Engineer: The target is the molybdopterin synthase sulfur carrier subunit from Acidobacteriaceae.

Target sequence: MRVLYFGVLKDVVGREREEVELAEGSSVAILLESIQQRQQTRPKLWASIAVAVNQEYVRPDILLHEGDEVALLPPVSGGLGEDYRCMSR

Starting minibinder: MREKIAELKRLAEELWERSSSSSEPARRFMGIIKALESGKASYSEDELSFLIRMAKRALKRLASQ

Computed backbone of the complex, before any changes:
């Protein structure tokens, strides 16, 4: 599957796109865990990103298929010190 | 760039209005606009074009319901 990094994520990862191989039927959450483990930086950032699959926002439990395009978008409403317990997702 | 931000805002506002203001996509697009207008986020021309396509797709899905 193809991964596209938006905004600050490009600087964190060092590239705008990447081909990632996962087992068929892996979820978005599993993909995010795989990328997060490789980066080992900014864990709160990775916990807060939004994900789009084939140009459509999705929840982390959505399953991925070969050929999917996955866009990772940085958080836009991460209020510092807000008491919403940061939804992290 | 300003034209694409304006287009994304128009699409986001339309999605917000048609989706009863509480759908997750509508909230996310409106959040992006707020961040862009306040200077808290910036996107390239290509990223704005991608976001516009996402917003158009969301509107198309809503219209097919």
């Amino acid at each position: 599957m193809r991964v596209l990094y938006f905004g600050v994520l490009k600087d964190v990862v060092g590239r705008e796109r990447e081909e990632v191989e996962l087992a068929e039927g892996s979820s978005v959450a599993i993909l995010l865990e795989s990328i997060q483990q490789r980066q080992q930086t900014r864990p709160k950032l990775w916990a807060s990103i939004a994900v789009a699959v084939n140009q459509e926002y999705v929840r982390p439990d959505i399953l991925l298929h070969e050929g999917d395009e996955v866009a990772l978008l940085p958080p836009v409403s991460g209020g510092l010190g807000e008491d919403y317990r940061c939804m992290s997702r | 760039m300003r034209e694409k931000i304006a287009e994304l805002k128009r699409l986001a506002e339309e999605l917000w209005e048609r989706s009863s203001s509480s759908s997750e996509p509508a909230r996310r697009f409106m959040g992006i606009i707020k961040a862009l207008e306040s200077g808290k986020a910036s996107y390239s021309e290509d990223e704005l074009s991608f976001l516009i396509r996402m917003a158009k797709r969301a509107l198309k899905r809503l219209a097919s319901q």

Analyst: Every structure and binding outcome here comes from computation, not from measurement.

Engineer: What happens when binder proline 25 goes to alanine and arginine 28 to glutamine?

Analyst: Predicted binding is about the same, so the starting design remains the incumbent. In the binder's second helix, Gln28 rests against target Tyr57 as the arginine does, and Ala25 meets that ring more fully than proline. Binder Ala35 loses target Val76. A positive charge at 28 seems unnecessary for covering the tyrosine.

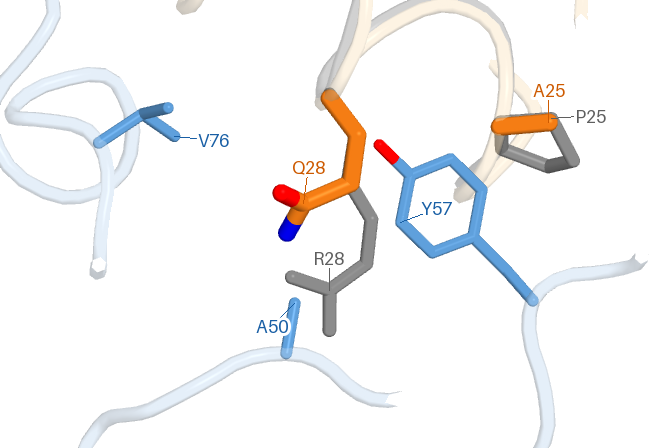
Arginine 28 to glutamine and proline 25 to alanine, with the old binder laid onto the new pose, old side chains gray, new ones orange, and target Ala50, Tyr57 and Val76 blue. Here and below, any dashes link polar atoms that lie close in one sampled model; the text follows the consensus of the predictions, so the two can differ.

Engineer: How about serine 23 to aspartate, glycine 31 to alanine, phenylalanine 50 to lysine and alanine 63 to leucine?

Analyst: That design is far inferior by the score, with no reliable placement on the target. Binder Phe50, in the third helix, normally covers target Leu4, Phe6, Gln55 and Ala71, while the other three positions make little or no contact. Putting a charge on that largely nonpolar patch is the likeliest cause, though it is not isolated.

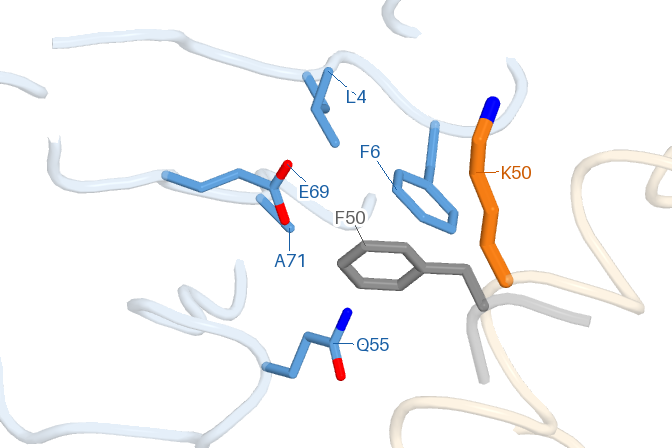
Phenylalanine 50 to lysine, with target Leu4, Phe6, Gln55 and Ala71.

Engineer: And tyrosine 43 to serine, glutamate 47 to tryptophan, phenylalanine 50 to lysine and arginine 53 to lysine?

Analyst: Predicted binding is far weaker, and the pose is uncertain. In the incumbent, loop residue Tyr43 lies against target Phe6, Gly7 and Pro74. Binder Glu47 touches Phe6, hydrogen-bonds to the Gly7 backbone and forms a salt bridge with target Lys10. Two aromatic anchors and that charge pair go at once, so the blame cannot be divided.

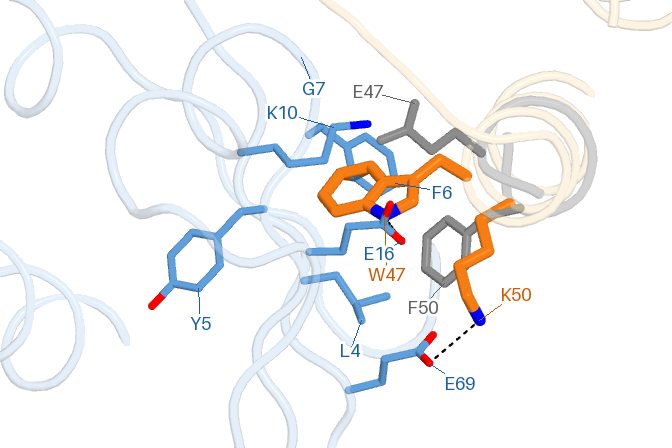
Glutamate 47 to tryptophan and phenylalanine 50 to lysine, with target Leu4, Phe6, Gly7 and Lys10.

Engineer: What of serine 44 to methionine, phenylalanine 50 to leucine and methionine 54 to leucine?

Analyst: It underperforms badly in silico and has no dependable pose. Binder Met54, one turn beyond Phe50, ordinarily fits against target Ala52, Gln55 and Tyr57, while binder Ser44 only grazes target Lys10. Both leucines are nonpolar, which suggests that shape matters as well as hydrophobicity.

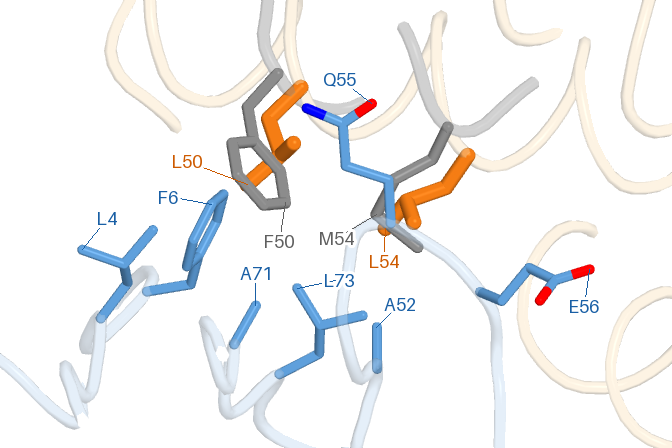
Phenylalanine 50 and methionine 54 each to leucine, with target Leu4, Phe6, Ala52 and Gln55.

Engineer: What do methionine 54 to threonine and arginine 61 to tyrosine do?

Analyst: The predicted effect is strongly negative, with no trustworthy arrangement of the chains. Short, branched threonine probably cannot fill the methionine's space and is less suited to a helix. Tyrosine also cannot reproduce the salt bridge from binder Arg61 to target Glu56.

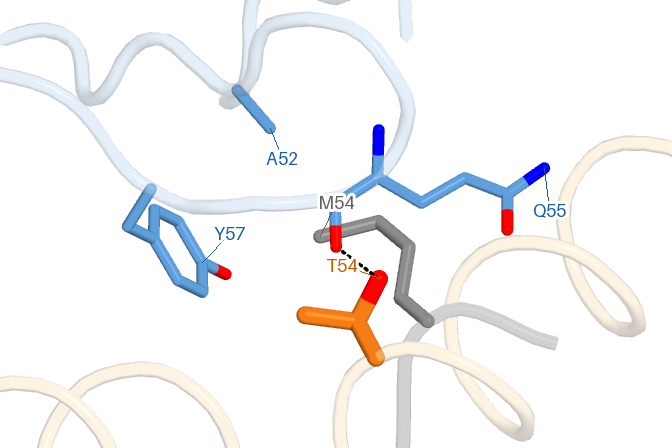
Methionine 54 to threonine, with target Ala52, Gln55 and Tyr57.

Engineer: And glutamate 24 to aspartate alone?

Analyst: It is level by the score, and the incumbent stays. This second-helix position holds no lasting target contact with either residue, and the substitution preserves its charge.

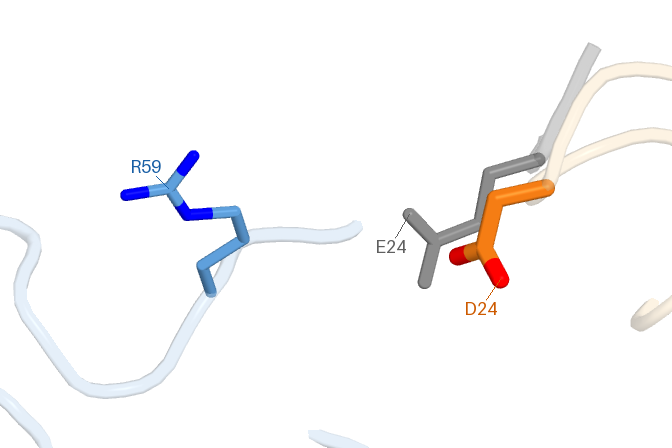
Glutamate 24 to aspartate, with target Arg59.

Engineer: How do arginine 28 to histidine, phenylalanine 29 to tyrosine, glutamate 47 to aspartate and arginine 57 to methionine fare?

Analyst: Predicted binding is weaker. Binder His28 adds target Ala50, Leu73 and Val76 and a hydrogen bond to target Tyr57, while Tyr29 and Asp47 keep their predecessors' contacts. However, binder Met57 mostly gives up the arginine's packing against target Gln55, and binder Ala35 loses Val76. Those losses may outweigh the gains.

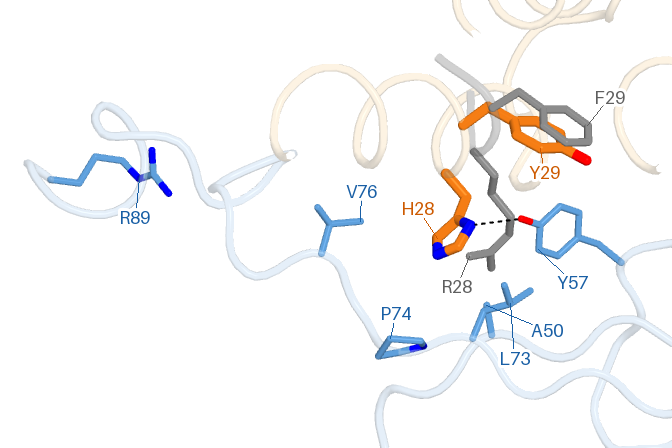
Arginine 28 to histidine and phenylalanine 29 to tyrosine, with target Ala50, Tyr57, Leu73 and Val76.

Engineer: What about alanine 41 to leucine?

Analyst: It outperforms the start in silico and becomes the incumbent. Alanine in this loop makes no consistent contact, whereas leucine just reaches target Pro74 and Val76. Binder Trp16 also gains target Tyr84. The substitution is isolated, so it earns the credit, plausibly for extending nonpolar cover over the target's loop.

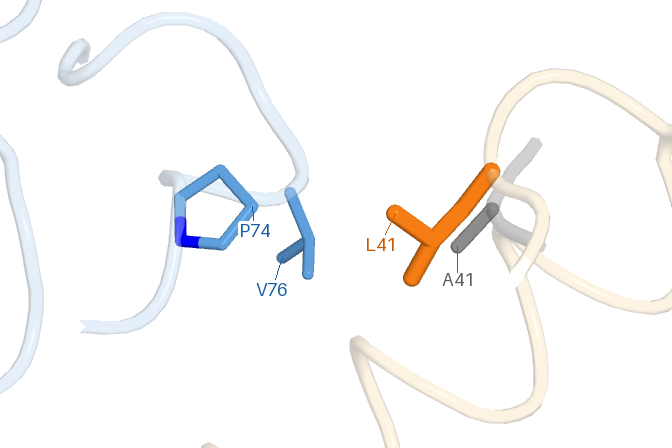
Alanine 41 to leucine, with target Pro74 and Val76.

Engineer: On that background, what about leucine 8 to phenylalanine and phenylalanine 29 to asparagine?

Analyst: The design is inferior by the score. Position 8, in the first helix, stays off the interface. Binder Phe29 lies against target Tyr57, but the smaller, polar asparagine only brushes it, and binder Phe50 loses target Leu4. Losing the ring-to-ring contact is a reasonable explanation.

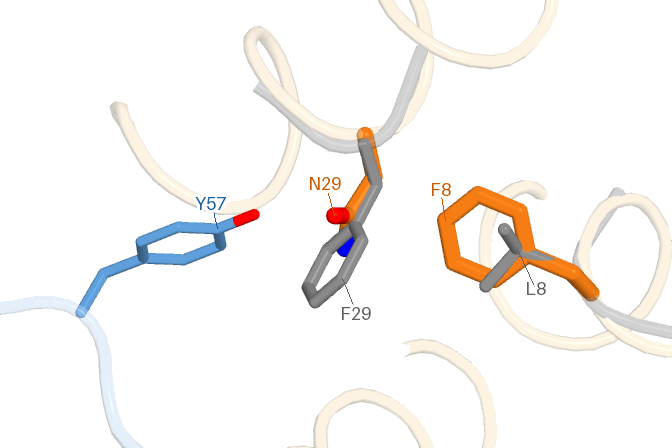
Phenylalanine 29 to asparagine and leucine 8 to phenylalanine, with target Tyr57.

Engineer: And arginine 28 to glutamine, isoleucine 32 to threonine, lysine 40 to arginine and alanine 63 to leucine?

Analyst: Predicted binding is stronger, and all four carry forward. Binder Gln28 keeps target Tyr57, while Thr32 trades isoleucine's packing against target Val76 for light touches on both. Binder Arg40 begins to graze target Val76 and Arg85, and Leu63 stays clear. Binder Leu41 settles against target Pro74, although Trp16 loses target Tyr84. A better-seated loop may help, but no single substitution can claim the gain.

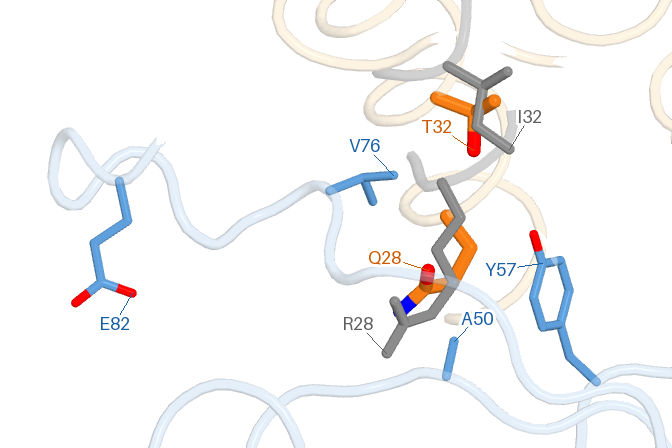
Arginine 28 to glutamine and isoleucine 32 to threonine, with target Tyr57 and Val76.

Engineer: What comes of glycine 31 to alanine with glutamate 45 to serine?

Analyst: The pair underperforms the incumbent in silico. Binder Ala31, in the second helix, sits against target Val76, which glycine only skims, and position 45 has no stable target contact either way. The contacts do not explain the decline.

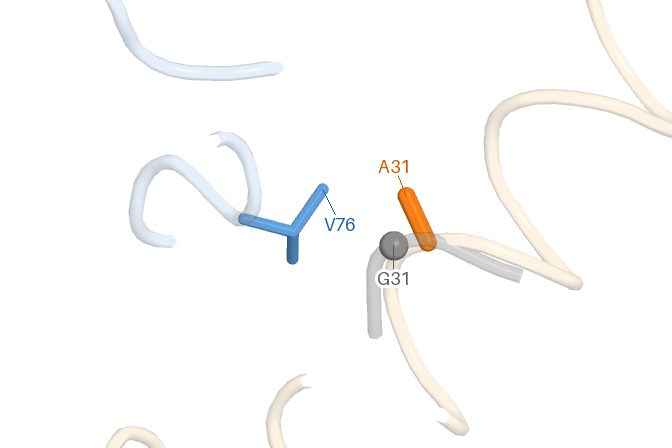
Glycine 31 to alanine, with target Val76.

Engineer: How about phenylalanine 29 to methionine and methionine 54 to tryptophan?

Analyst: Predicted binding is far weaker, and no convincing pose emerges. Both original residues lean on target Tyr57. Rigid, bulky tryptophan may not fit where methionine bends between target Ala52 and Gln55. Designs with leucine or threonine at 54 fare similarly, suggesting a particular shape is needed, though each has other substitutions too.

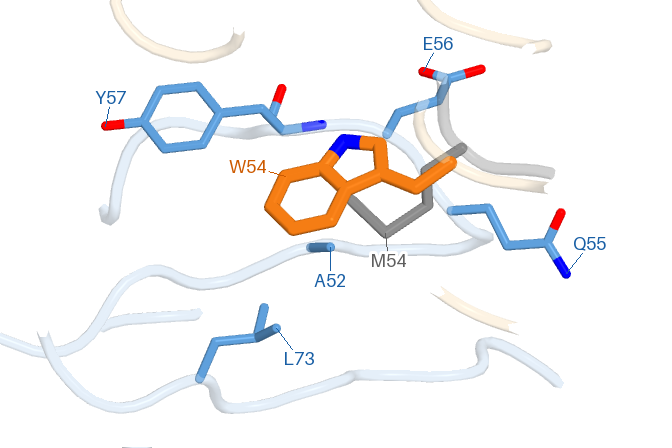
Methionine 54 to tryptophan, with target Ala52, Gln55 and Tyr57.

Engineer: What does tyrosine 43 to arginine do by itself?

Analyst: It is far inferior by the score. Binder Arg43 keeps target Pro74 and hydrogen-bonds to the backbone there and at Pro75, but abandons target Phe6 and Gly7. The pose shifts: binder Leu41 loses Pro74 and Phe50 loses target Leu4, while new contacts form with target Val76 and Asn54. Added hydrogen bonds apparently cannot replace the aromatic ring's fit.

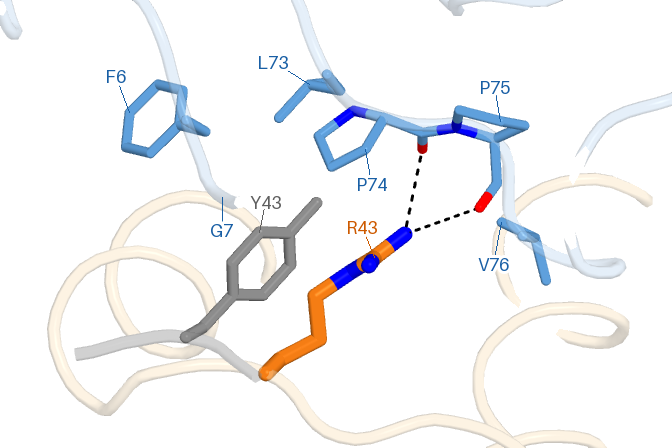
Tyrosine 43 to arginine, with target Phe6, Gly7, Pro74 and Pro75.

Engineer: And tyrosine 43 to phenylalanine, phenylalanine 50 to tyrosine and arginine 53 to proline?

Analyst: The predicted effect is heavily negative. Both rings keep their partners, and binder Tyr50 adds a hydrogen bond to target Glu69. Position 53 still just grazes target Gln55, but binder Arg57 loses its packing there. Such modest changes hardly explain the drop. Proline may disturb the third helix, since it lacks a backbone hydrogen-bond donor.

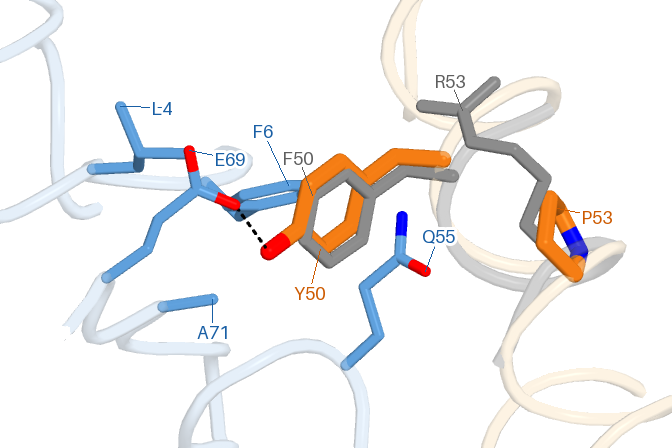
Phenylalanine 50 to tyrosine and arginine 53 to proline, with target Phe6, Gln55 and Glu69.

Engineer: What about arginine 2 to proline with glycine 31 to alanine?

Analyst: This design is superior by the score and becomes the incumbent. Binder Ala31 now rests against target Val76 and Gly79, while position 2 stays away from the interface. Alanine may fill a small gap, but it also appears in the inferior design with Ser45, so its companion seems to matter.

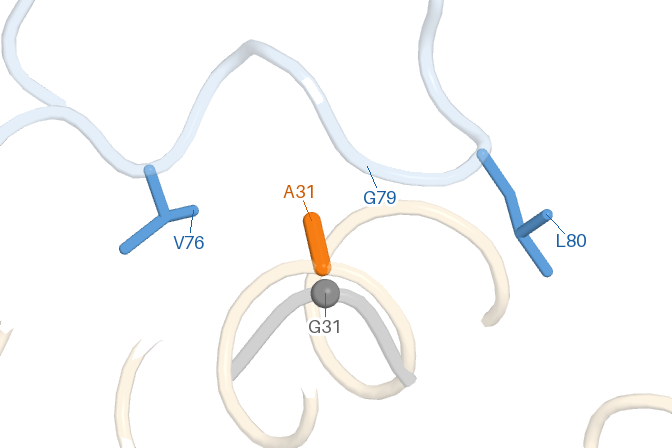
Glycine 31 to alanine, with target Val76, Gly79 and Leu80.

Engineer: How do serine 19 to alanine, proline 25 to alanine and glutamate 45 to serine fare?

Analyst: The predicted effect is roughly neutral, so none is kept. Binder positions 19 and 45 have no persistent target contact, and position 25 only brushes target Tyr57 with either side chain.

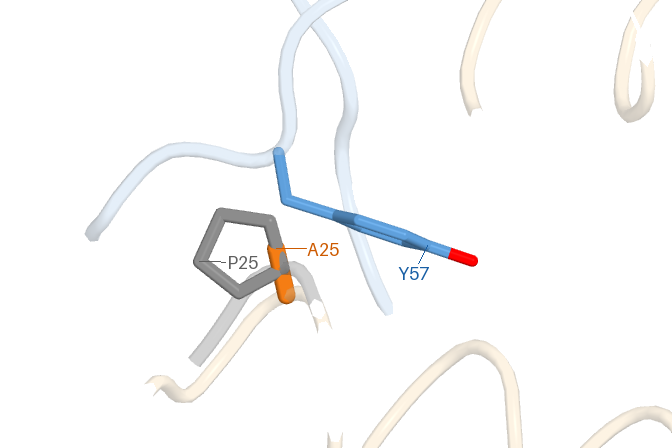
Proline 25 to alanine, with target Tyr57.

Engineer: And serine 19 to alanine, serine 23 to aspartate and leucine 62 to valine?

Analyst: The predicted effect is positive, and all three join the incumbent. Neither the two loop positions nor position 62 in the third helix engages the target, so the benefit is presumably indirect. Binder Pro25 gains target Tyr57, and Arg40 hydrogen-bonds to the backbone of target Val76. Binder Arg57 picks up target Glu56, while Arg61 loses its packing and salt bridge there.

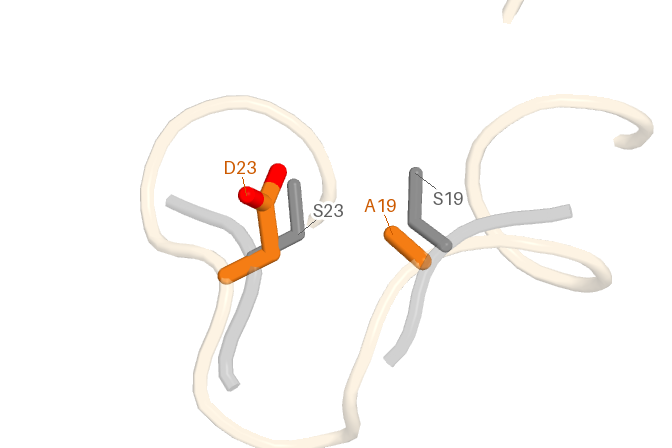
Serine 19 to alanine and serine 23 to aspartate, with no target residue near enough to draw.

Engineer: What of arginine 40 to histidine, leucine 41 to serine, arginine 53 to glycine and arginine 57 to leucine?

Analyst: It underperforms by a wide margin in silico, and the pose moves. Binder His40 loses the hydrogen bond to target Val76, and Ser41 loses target Pro74. Binder Gly53 still skims target Gln55, and Leu57 retains Gln55 and Glu56. Releasing the loop is a plausible cause, though glycine may also loosen the helix.

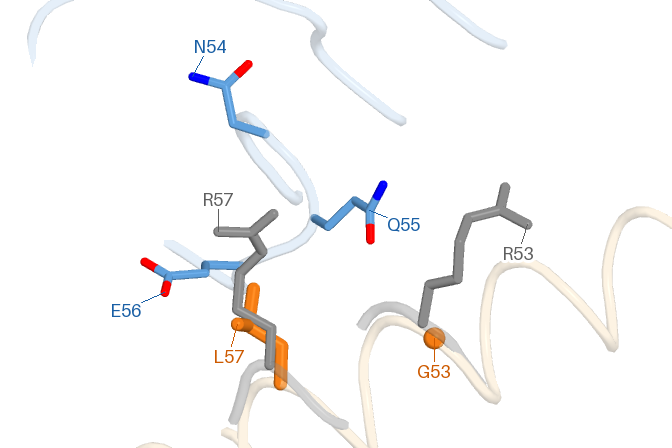
Arginine 57 to leucine and arginine 53 to glycine, with target Asn54, Gln55 and Glu56.

Engineer: Which design is best overall?

Analyst: The incumbent, carrying Pro2, Ala19, Asp23, Gln28, Ala31, Thr32, Arg40, Leu41, Val62 and Leu63. Its predicted binding is far stronger than the start's, and its interface is modelled with confidence.

Final sequence: MPEKIAELKRLAEELWERASSSDEPARQFMATIKALESGRLSYSEDELSFLIRMAKRALKRVLSQ

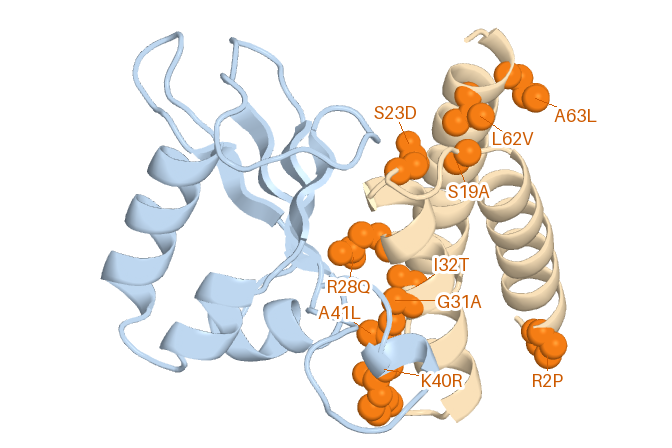
The whole final complex, with the target pale blue, the binder pale orange and side chains that differ from the start as orange spheres.

Engineer: What does this target want from a binder?

Analyst: The predictions favor aromatic rings at binder positions 43 and 50 around target Phe6, supported by Leu51, and a flexible methionine at 54 against target Ala52, Gln55 and Tyr57. An acidic residue at 47 pairs with target Lys10, while binder Phe29 and Gln28 help cover Tyr57. Along the target's Pro74 to Val76 loop, they favor leucine at 41, accompanied in the best design by a hydrogen-bonding arginine at 40 and small alanines at 31 and 35.

They disfavor trading the ring at 43 for arginine. With less certainty, because the substitutions come in groups, they also argue against lysine or leucine at 50, reshaping 54, small polar residues at 29 or 41, and proline or glycine in the middle of the third helix.